User: The target is an anti-sigma factor antagonist from Streptosporangiaceae, possibly a single domain of it.
Target sequence: MVPPDDTAFEVVLGEPGECTVVHIHGAFDWVTSPPLKANVERLWDSLRGGCLVLDLGPMSFCDSTGVGTLIELLNGCRERGVRLVLAAPPAYLRGMLTTTGLIELFEVTETVEQALQGSAGGEAGAGHPSPSR
Starting binder, our first template: SEDDEAFAEMLAEVEKSDSEEAWEEIFREAYRIVAPEVEDPEQAEQIEIMYRRYRKRLKNAKSLEEKKEIYLRMVKDLQFFYVVARLEKEQQ
All the structures and binding verdicts we discuss are computed predictions; none has been measured.
Round 1 is Q43N + R53V + E88K. On the binder's helix 3, Q43 packs against target M96, while R53 forms salt bridges with D6 and D29 and lies on A27 and F61. On helix 4, E88 rests on T99. Does Q43N + R53V + E88K do anything to binding at all?

Expert: Yes, it is predicted to weaken it, so the template stands. N43 has no steady contact, V53 only grazes D29 and K88 only brushes T99, although the binder's V84 picks up M96. Valine has no charge to pair with the target's aspartates, which may be part of the cost, but the three mutations aren't separated.

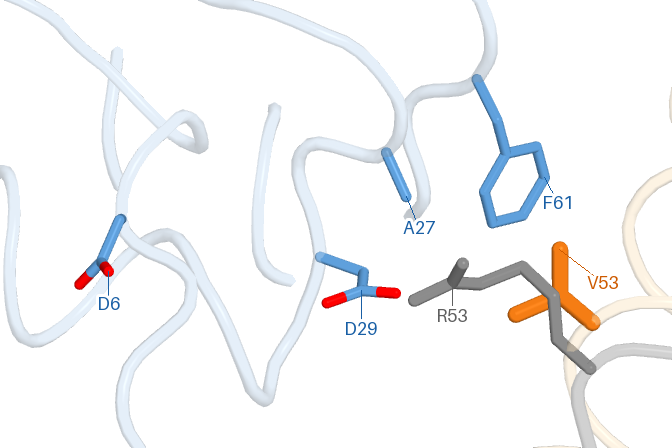
Close-up of R53V, with the old side chain in gray, the new one in orange and target residues D6, A27, D29 and F61 in blue. Only one of the repeated predictions is pictured each time, with dashes for its possible hydrogen bonds; the text goes by what most predictions agree on, which may be fewer bonds.

User: Round 2 is R57K + Q91R. R57, on helix 3, makes a salt bridge with target D6 and packs on V31. Q91, near the end of helix 4, H-bonds to the backbone of T99 and packs on it. If we make R57K + Q91R, do we lose affinity?

Expert: Yes, affinity is expected to fall, and the template is unchanged. K57 keeps the D6 salt bridge but not the V31 contact. R91 still packs on T99 without the H-bond. Elsewhere, I70 comes off W30 and D77 loses its H-bond to the backbone of S64. Keeping the positive charge at 57 evidently isn't enough to offset these losses.

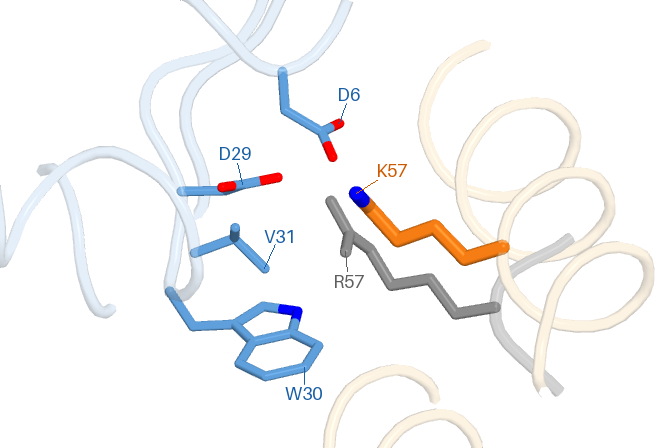
Close-up of R57K beside target residues D6, D29, W30 and V31.

User: Round 3 is E69I + D77L, both on helix 4. E69 packs on target W30. D77 H-bonds to both the side chain and the backbone of S64, but it also sits close to D63, which carries the same charge. Would the E69I + D77L variant be preferred over the template for engaging the target?

Expert: No, the template is predicted to bind much better, and it stays. The variant's placement on the target is too uncertain for its contacts to be read. One likely problem is that leucine's side chain can't form the H-bonds D77 made to S64, but E69I changed at the same time and may share the blame.

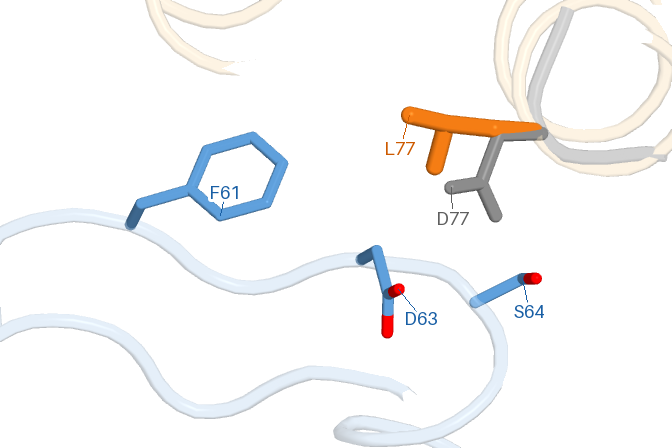
Close-up of D77L, the variant laid onto the earlier design's pose, with target residues F61, D63 and S64.

User: Round 4 is Q46V + R73I. Q46, on helix 3, H-bonds to the backbone of target S60 and packs on F61 and Y92. R73, on helix 4, packs on W30. Does Q46V + R73I do anything to binding at all?

Expert: Yes, the prediction is weaker binding, so we keep the template. V46 still packs on F61 and Y92, and I73 still packs on W30. What disappears is the H-bond to S60, along with one from the binder's Y54 to W30. Valine's apolar side chain can't replace the first, a plausible part of the loss.

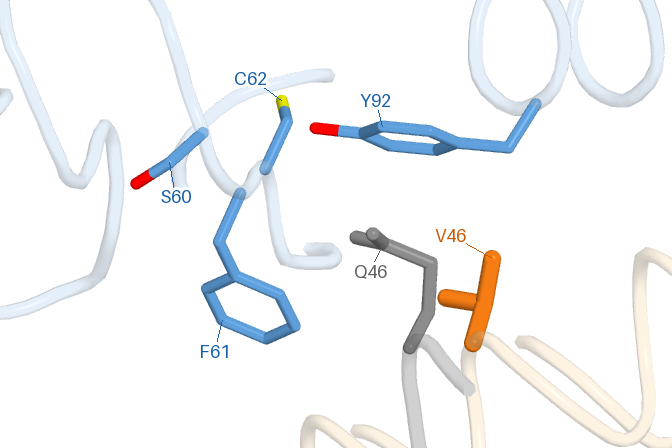
Close-up of Q46V with target residues S60, F61, C62 and Y92.

User: Round 5 is R73H + D77N. R73 still packs on target W30, and D77 still pairs its S64 H-bonds with an uncomfortable closeness to D63. If we make R73H + D77N, do we lose affinity?

Expert: No, we are predicted to gain a lot, and this double mutant becomes the template. N77 keeps its H-bonds to S64 and adds one to D63, while H73 still packs on W30. Asparagine is neutral, so a likely benefit is that two negative charges no longer face each other. How much R73H adds isn't isolated.

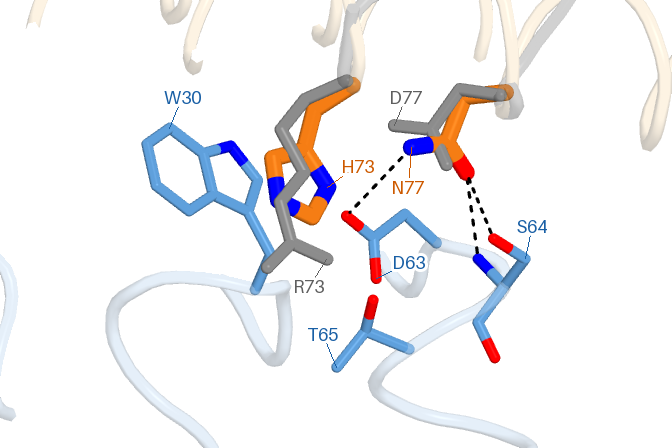
Close-up of D77N and R73H with target residues W30, D63, S64 and T65.

User: Round 6 is R53K + E69Y + F80K. R53 now has a salt bridge with target D6 and packs on D6, A27 and F61. E69 lies on W30, and F80, on helix 4, packs on S64 and M96. Would the R53K + E69Y + F80K variant be preferred over the template for engaging the target?

Expert: No, the template is predicted to be far better and is retained. The model doesn't settle on a reliable pose, so there are no new contacts to interpret. Putting a charged lysine where F80 met M96 is one plausible fault, but any of the three could be responsible.

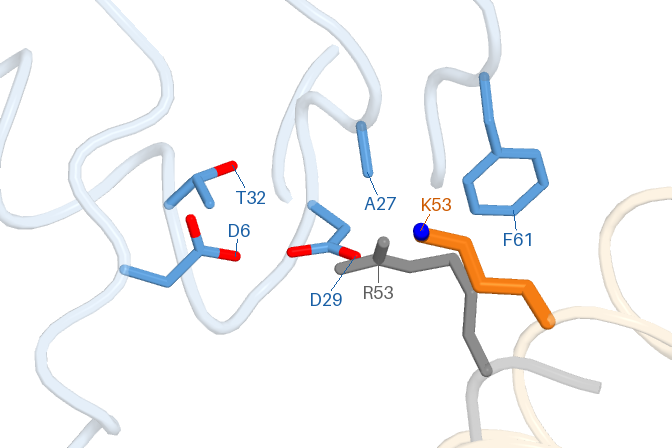
Close-up of R53K with target residues D6, A27, D29, T32 and F61.

User: Round 7 is Q43S + H73V. Q43 makes only slight contact with target M96, and H73 packs on W30. Does Q43S + H73V do anything to binding at all?

Expert: Yes, it is modelled as weakening it, so H73 and Q43 both stay. S43 has no steady contact, but little was there to lose. V73 still packs on W30. The contacts don't really explain the drop; valine's lack of histidine's polar, aromatic ring is only a possible factor.

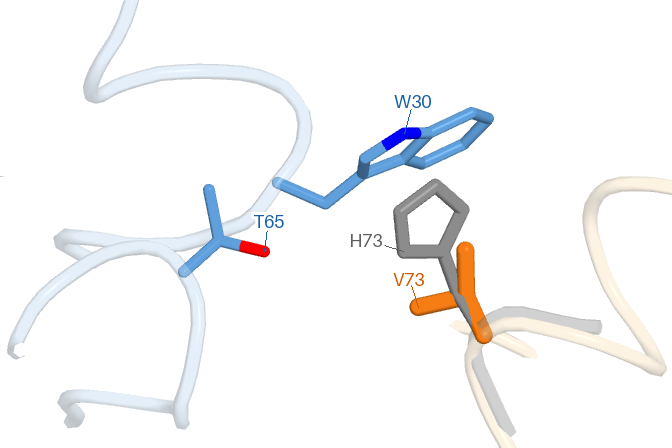
Close-up of H73V with target residues W30 and T65.

User: Round 8 is E42D + N77D. E42, on helix 3, H-bonds to the backbone of target Y92. N77 H-bonds to D63 and S64. If we make E42D + N77D, do we lose affinity?

Expert: Yes, affinity is predicted to fall, and the template keeps E42 and N77. D42 packs on Y92 but loses the H-bond. D77 still H-bonds to S64, but not to D63, and is again a like charge beside it. That fits the idea that a negative charge is unwelcome there, though E42D could contribute.

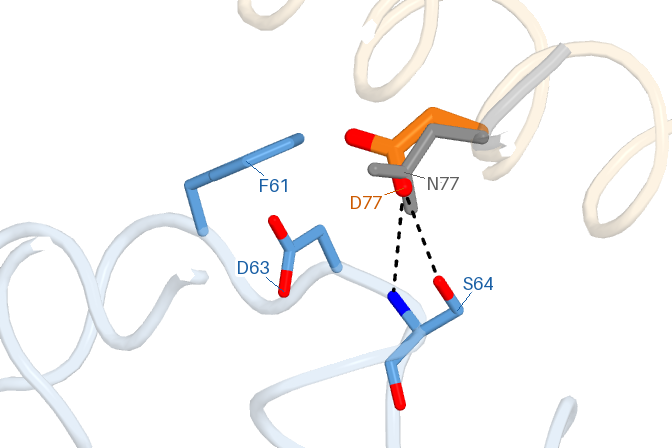
Close-up of N77D with target residues F61, D63 and S64.

User: Round 9 is R53K + Y54K + V84T. R53 has its D6 salt bridge and its packing on D6, A27 and F61. Y54, also on helix 3, H-bonds to target W30 and D63 and packs on W30. V84, on helix 4, lightly touches M96, T99 and T100. Would the R53K + Y54K + V84T variant be preferred over the template for engaging the target?

Expert: No, the template is predicted to bind better, so none of these is adopted. K53 keeps only F61, K54 has no steady contact, and T84 packs on M96 and T99. Lysine lacks tyrosine's aromatic ring for packing on W30, a likely part of the cost, but the mutations can't be ranked individually.

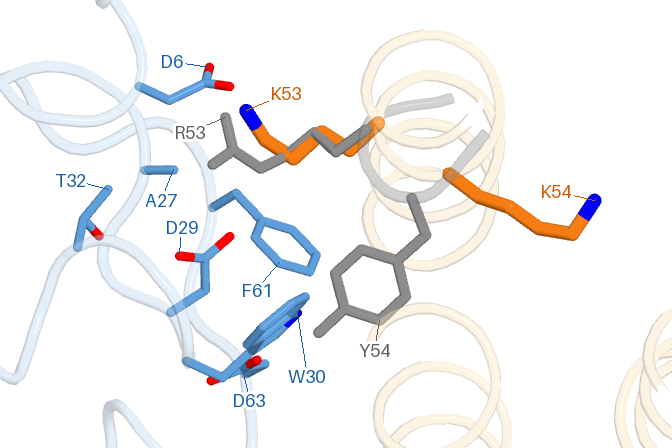
Close-up of R53K and Y54K with target residues D6, A27, D29, W30, T32, F61 and D63.

User: Round 10 is E69I + N77Y. E69 packs on target W30, and N77 holds its H-bonds to D63 and S64. Does E69I + N77Y do anything to binding at all?

Expert: Yes, it is predicted to weaken it severely, and the template carries on unchanged. I69 only skims W30. Y77 packs on F61 and D63, but every H-bond N77 made is gone. Tyrosine is much larger than asparagine and may not fit the same polar spot, although E69I is also in play.

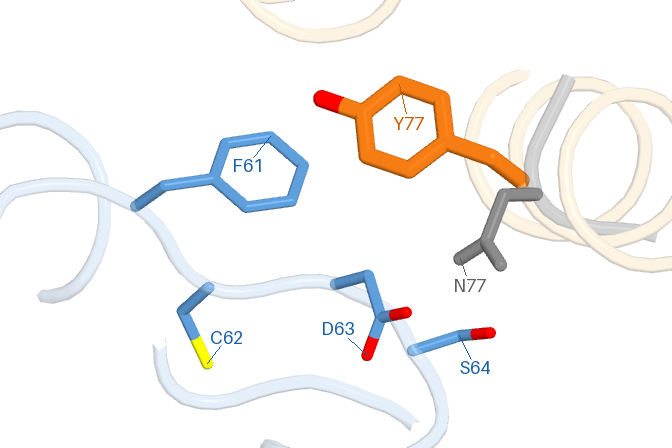
Close-up of N77Y with target residues F61, C62, D63 and S64.

User: Round 11 is E42D + K56A + R57Y, all on helix 3. E42 H-bonds to the backbone of target Y92, K56 has no steady contact, and R57 forms salt bridges with D6 and D29 while packing on V31. If we make E42D + K56A + R57Y, do we lose affinity?

Expert: No, we are predicted to gain it, and all three mutations enter the template. Y57 gives up the salt bridges but H-bonds to D29 and packs on D29 and V31. Y54 also gains packing on D29 and an H-bond to the backbone of W30. D42 swaps its H-bond for packing on Y92, and A56 touches nothing steadily. Tyrosine's mix of ring and hydroxyl may suit this spot, but the gain belongs to the trio.

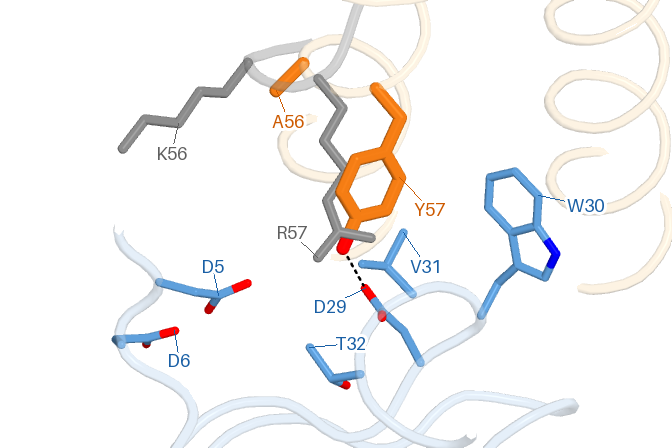
Close-up of R57Y and K56A with target residues D5, D6, D29, W30, V31 and T32.

User: Round 12 is M50V + Y57F. M50, on helix 3, packs on target F61. Y57 H-bonds to D29 and packs on D29 and V31. Would the M50V + Y57F variant be preferred over the template for engaging the target?

Expert: No, the template is predicted to bind far better and remains in place. V50 still packs on F61, while F57 packs on W30 and V31 but loses D29. Q46 drops an H-bond to the backbone of C62, and Y54 loses its contact with D29 and its H-bond to W30's backbone. Phenylalanine has no hydroxyl to H-bond with D29, a likely contributor alongside M50V.

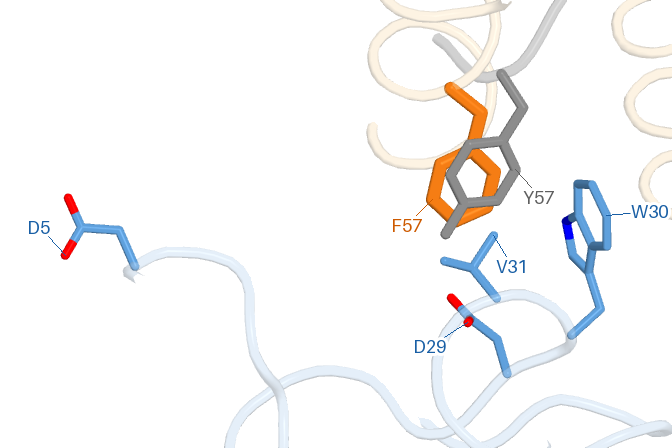
Close-up of Y57F with target residues D5, D29, W30 and V31.

User: Round 13 is R53K + H73Y. R53 now forms salt bridges with target D5 and D29 and packs on A27 and F61. H73 packs on W30. Does R53K + H73Y do anything to binding at all?

Expert: Yes, weaker binding is predicted, so R53 and H73 remain. K53 touches only A27. Y73 still packs on W30, but Y54 loses D29 and the H-bond to W30's backbone. Lysine has the same charge as arginine, so charge alone doesn't seem to secure this position.

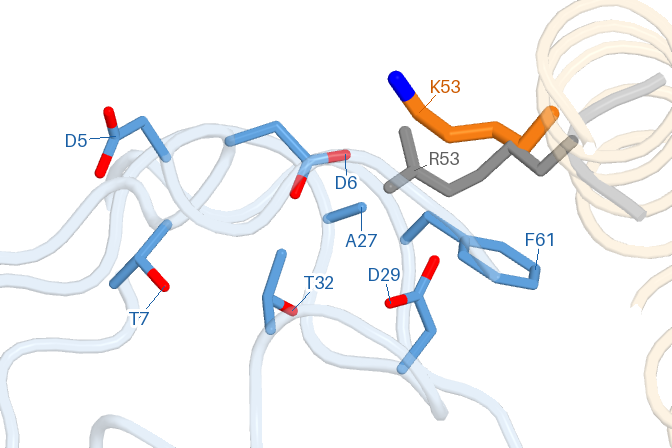
Close-up of R53K with target residues D5, D6, T7, A27, D29, T32 and F61.

User: Round 14 is Y54N + L87H. Y54 packs on target D29 and W30 and H-bonds to D63 and the backbone of W30. L87, on helix 4, packs on T100. If we make Y54N + L87H, do we lose affinity?

Expert: No, affinity is predicted to hold about level, which isn't enough to replace the template. N54 keeps an H-bond to W30, and H87 shifts to T99. Y57 gains packing on W30 while Q91 loses its packing on T99. These gains and losses may roughly cancel.

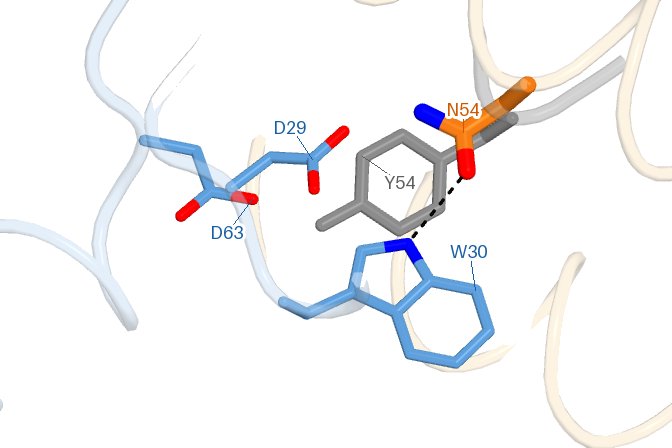
Close-up of Y54N with target residues D29, W30 and D63.

User: Round 15 is Y57W + H73W. Y57 has its H-bond to target D29 and packs on D29 and V31. H73 packs on W30. Would the Y57W + H73W variant be preferred over the template for engaging the target?

Expert: No, the template is predicted to be much the better binder, and it holds. W57 packs on D29, W30 and V31 without the H-bond, and W73 stays on W30. Y54 loses its contacts with D29 and W30. Two bulky tryptophans may be crowding their neighbors, so more aromatic surface isn't automatically better.

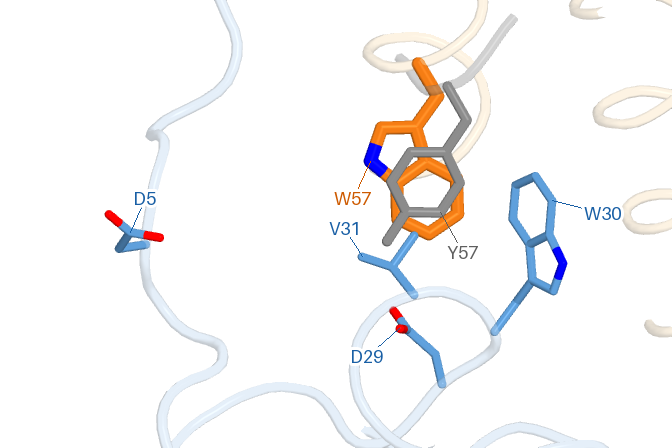
Close-up of Y57W with target residues D5, D29, W30 and V31.

User: Round 16 is I70T + L87M, both on helix 4. I70 packs on target W30 and L87 on T100. Does I70T + L87M do anything to binding at all?

Expert: Not really; it is predicted to be neutral, and the template stays as it is. T70 still packs on W30 and M87 on T100. Y57 gains W30, while Y54 loses D29 and its H-bond to W30's backbone, and F81 comes off M96. Both replaced side chains keep their own contacts, which fits a level result.

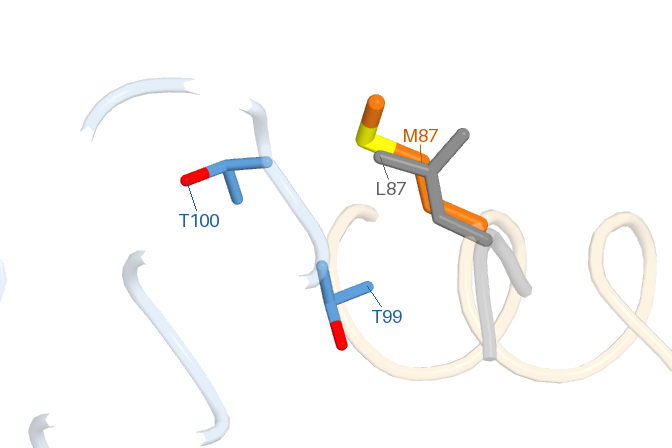
Close-up of L87M with target residues T99 and T100.

User: Round 17 is Y54S + E88F. Y54 packs on target D29 and W30 and H-bonds to D63 and W30's backbone. E88 packs on T99. If we make Y54S + E88F, do we lose affinity?

Expert: No, a gain is predicted, and both mutations join the template. Surprisingly, S54 has no steady contact and F88 barely meets T99. But R53 now packs on P4, and Y57 on M1 and P4, while F81 loses M96. The smaller serine may leave room for that shift, though E88F isn't ruled out as the source.

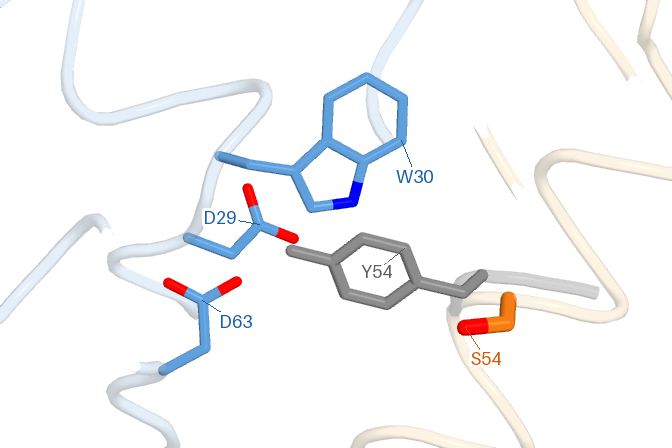
Close-up of Y54S with target residues D29, W30 and D63.

User: Which design is best overall, and what does it carry?

Expert: The round 17 design, predicted to bind far better than the start. It carries E42D, Y54S, K56A, R57Y, R73H, D77N and E88F.
Final design: SEDDEAFAEMLAEVEKSDSEEAWEEIFREAYRIVAPEVEDPDQAEQIEIMYRRSRAYLKNAKSLEEKKEIYLHMVKNLQFFYVVARLFKEQQ

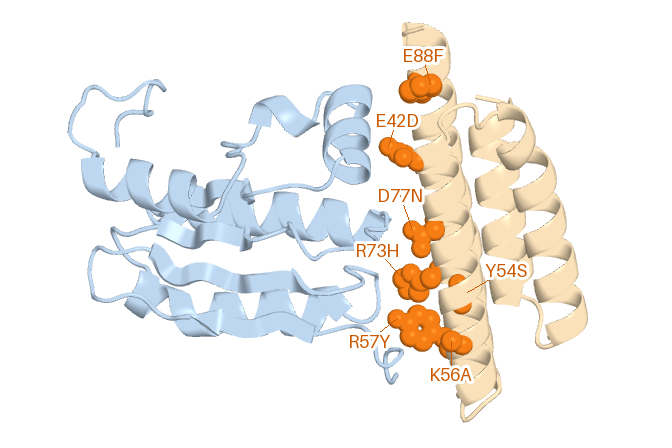
The whole final complex, with the target in pale blue, the binder in pale orange and the side chains that differ from the start as orange spheres.

User: So what does this target want from a binder?

Expert: The predictions favor two helices with distinct jobs. On helix 3, I49 and M50 give target F61 apolar packing, while Q46 adds H-bonds to the backbone of S60 and C62. Position 53 favors arginine, which reaches D29, P4, A27 and F61; valine and lysine appear only in variants predicted to be worse. Position 57 favors tyrosine, which packs near V31 and H-bonds to D29. Phenylalanine and tryptophan lose that bond, and both came with large predicted drops, though never alone.

On helix 4, position 77 wants a small, neutral, polar side chain. Asparagine H-bonds to D63 and S64, while aspartate, leucine and tyrosine all came in weaker combinations. Avoid a negative charge facing D63. Around W30, keep E69 and H73: isoleucine or tyrosine at 69 came with large drops, and valine, tyrosine or tryptophan at 73 with losses, even though all three still touch W30. Contact alone therefore doesn't explain that preference. Keep F80 apolar against V67 and M96, and keep Q91 for its H-bond to T99's backbone.

Other positions look more forgiving. Position 54 accepts asparagine or serine, though lysine came with a loss; 87 accepts histidine or methionine, and 70 accepts threonine. Most mutations were tested in company, so these are leanings, and whether the final design really binds remains unknown.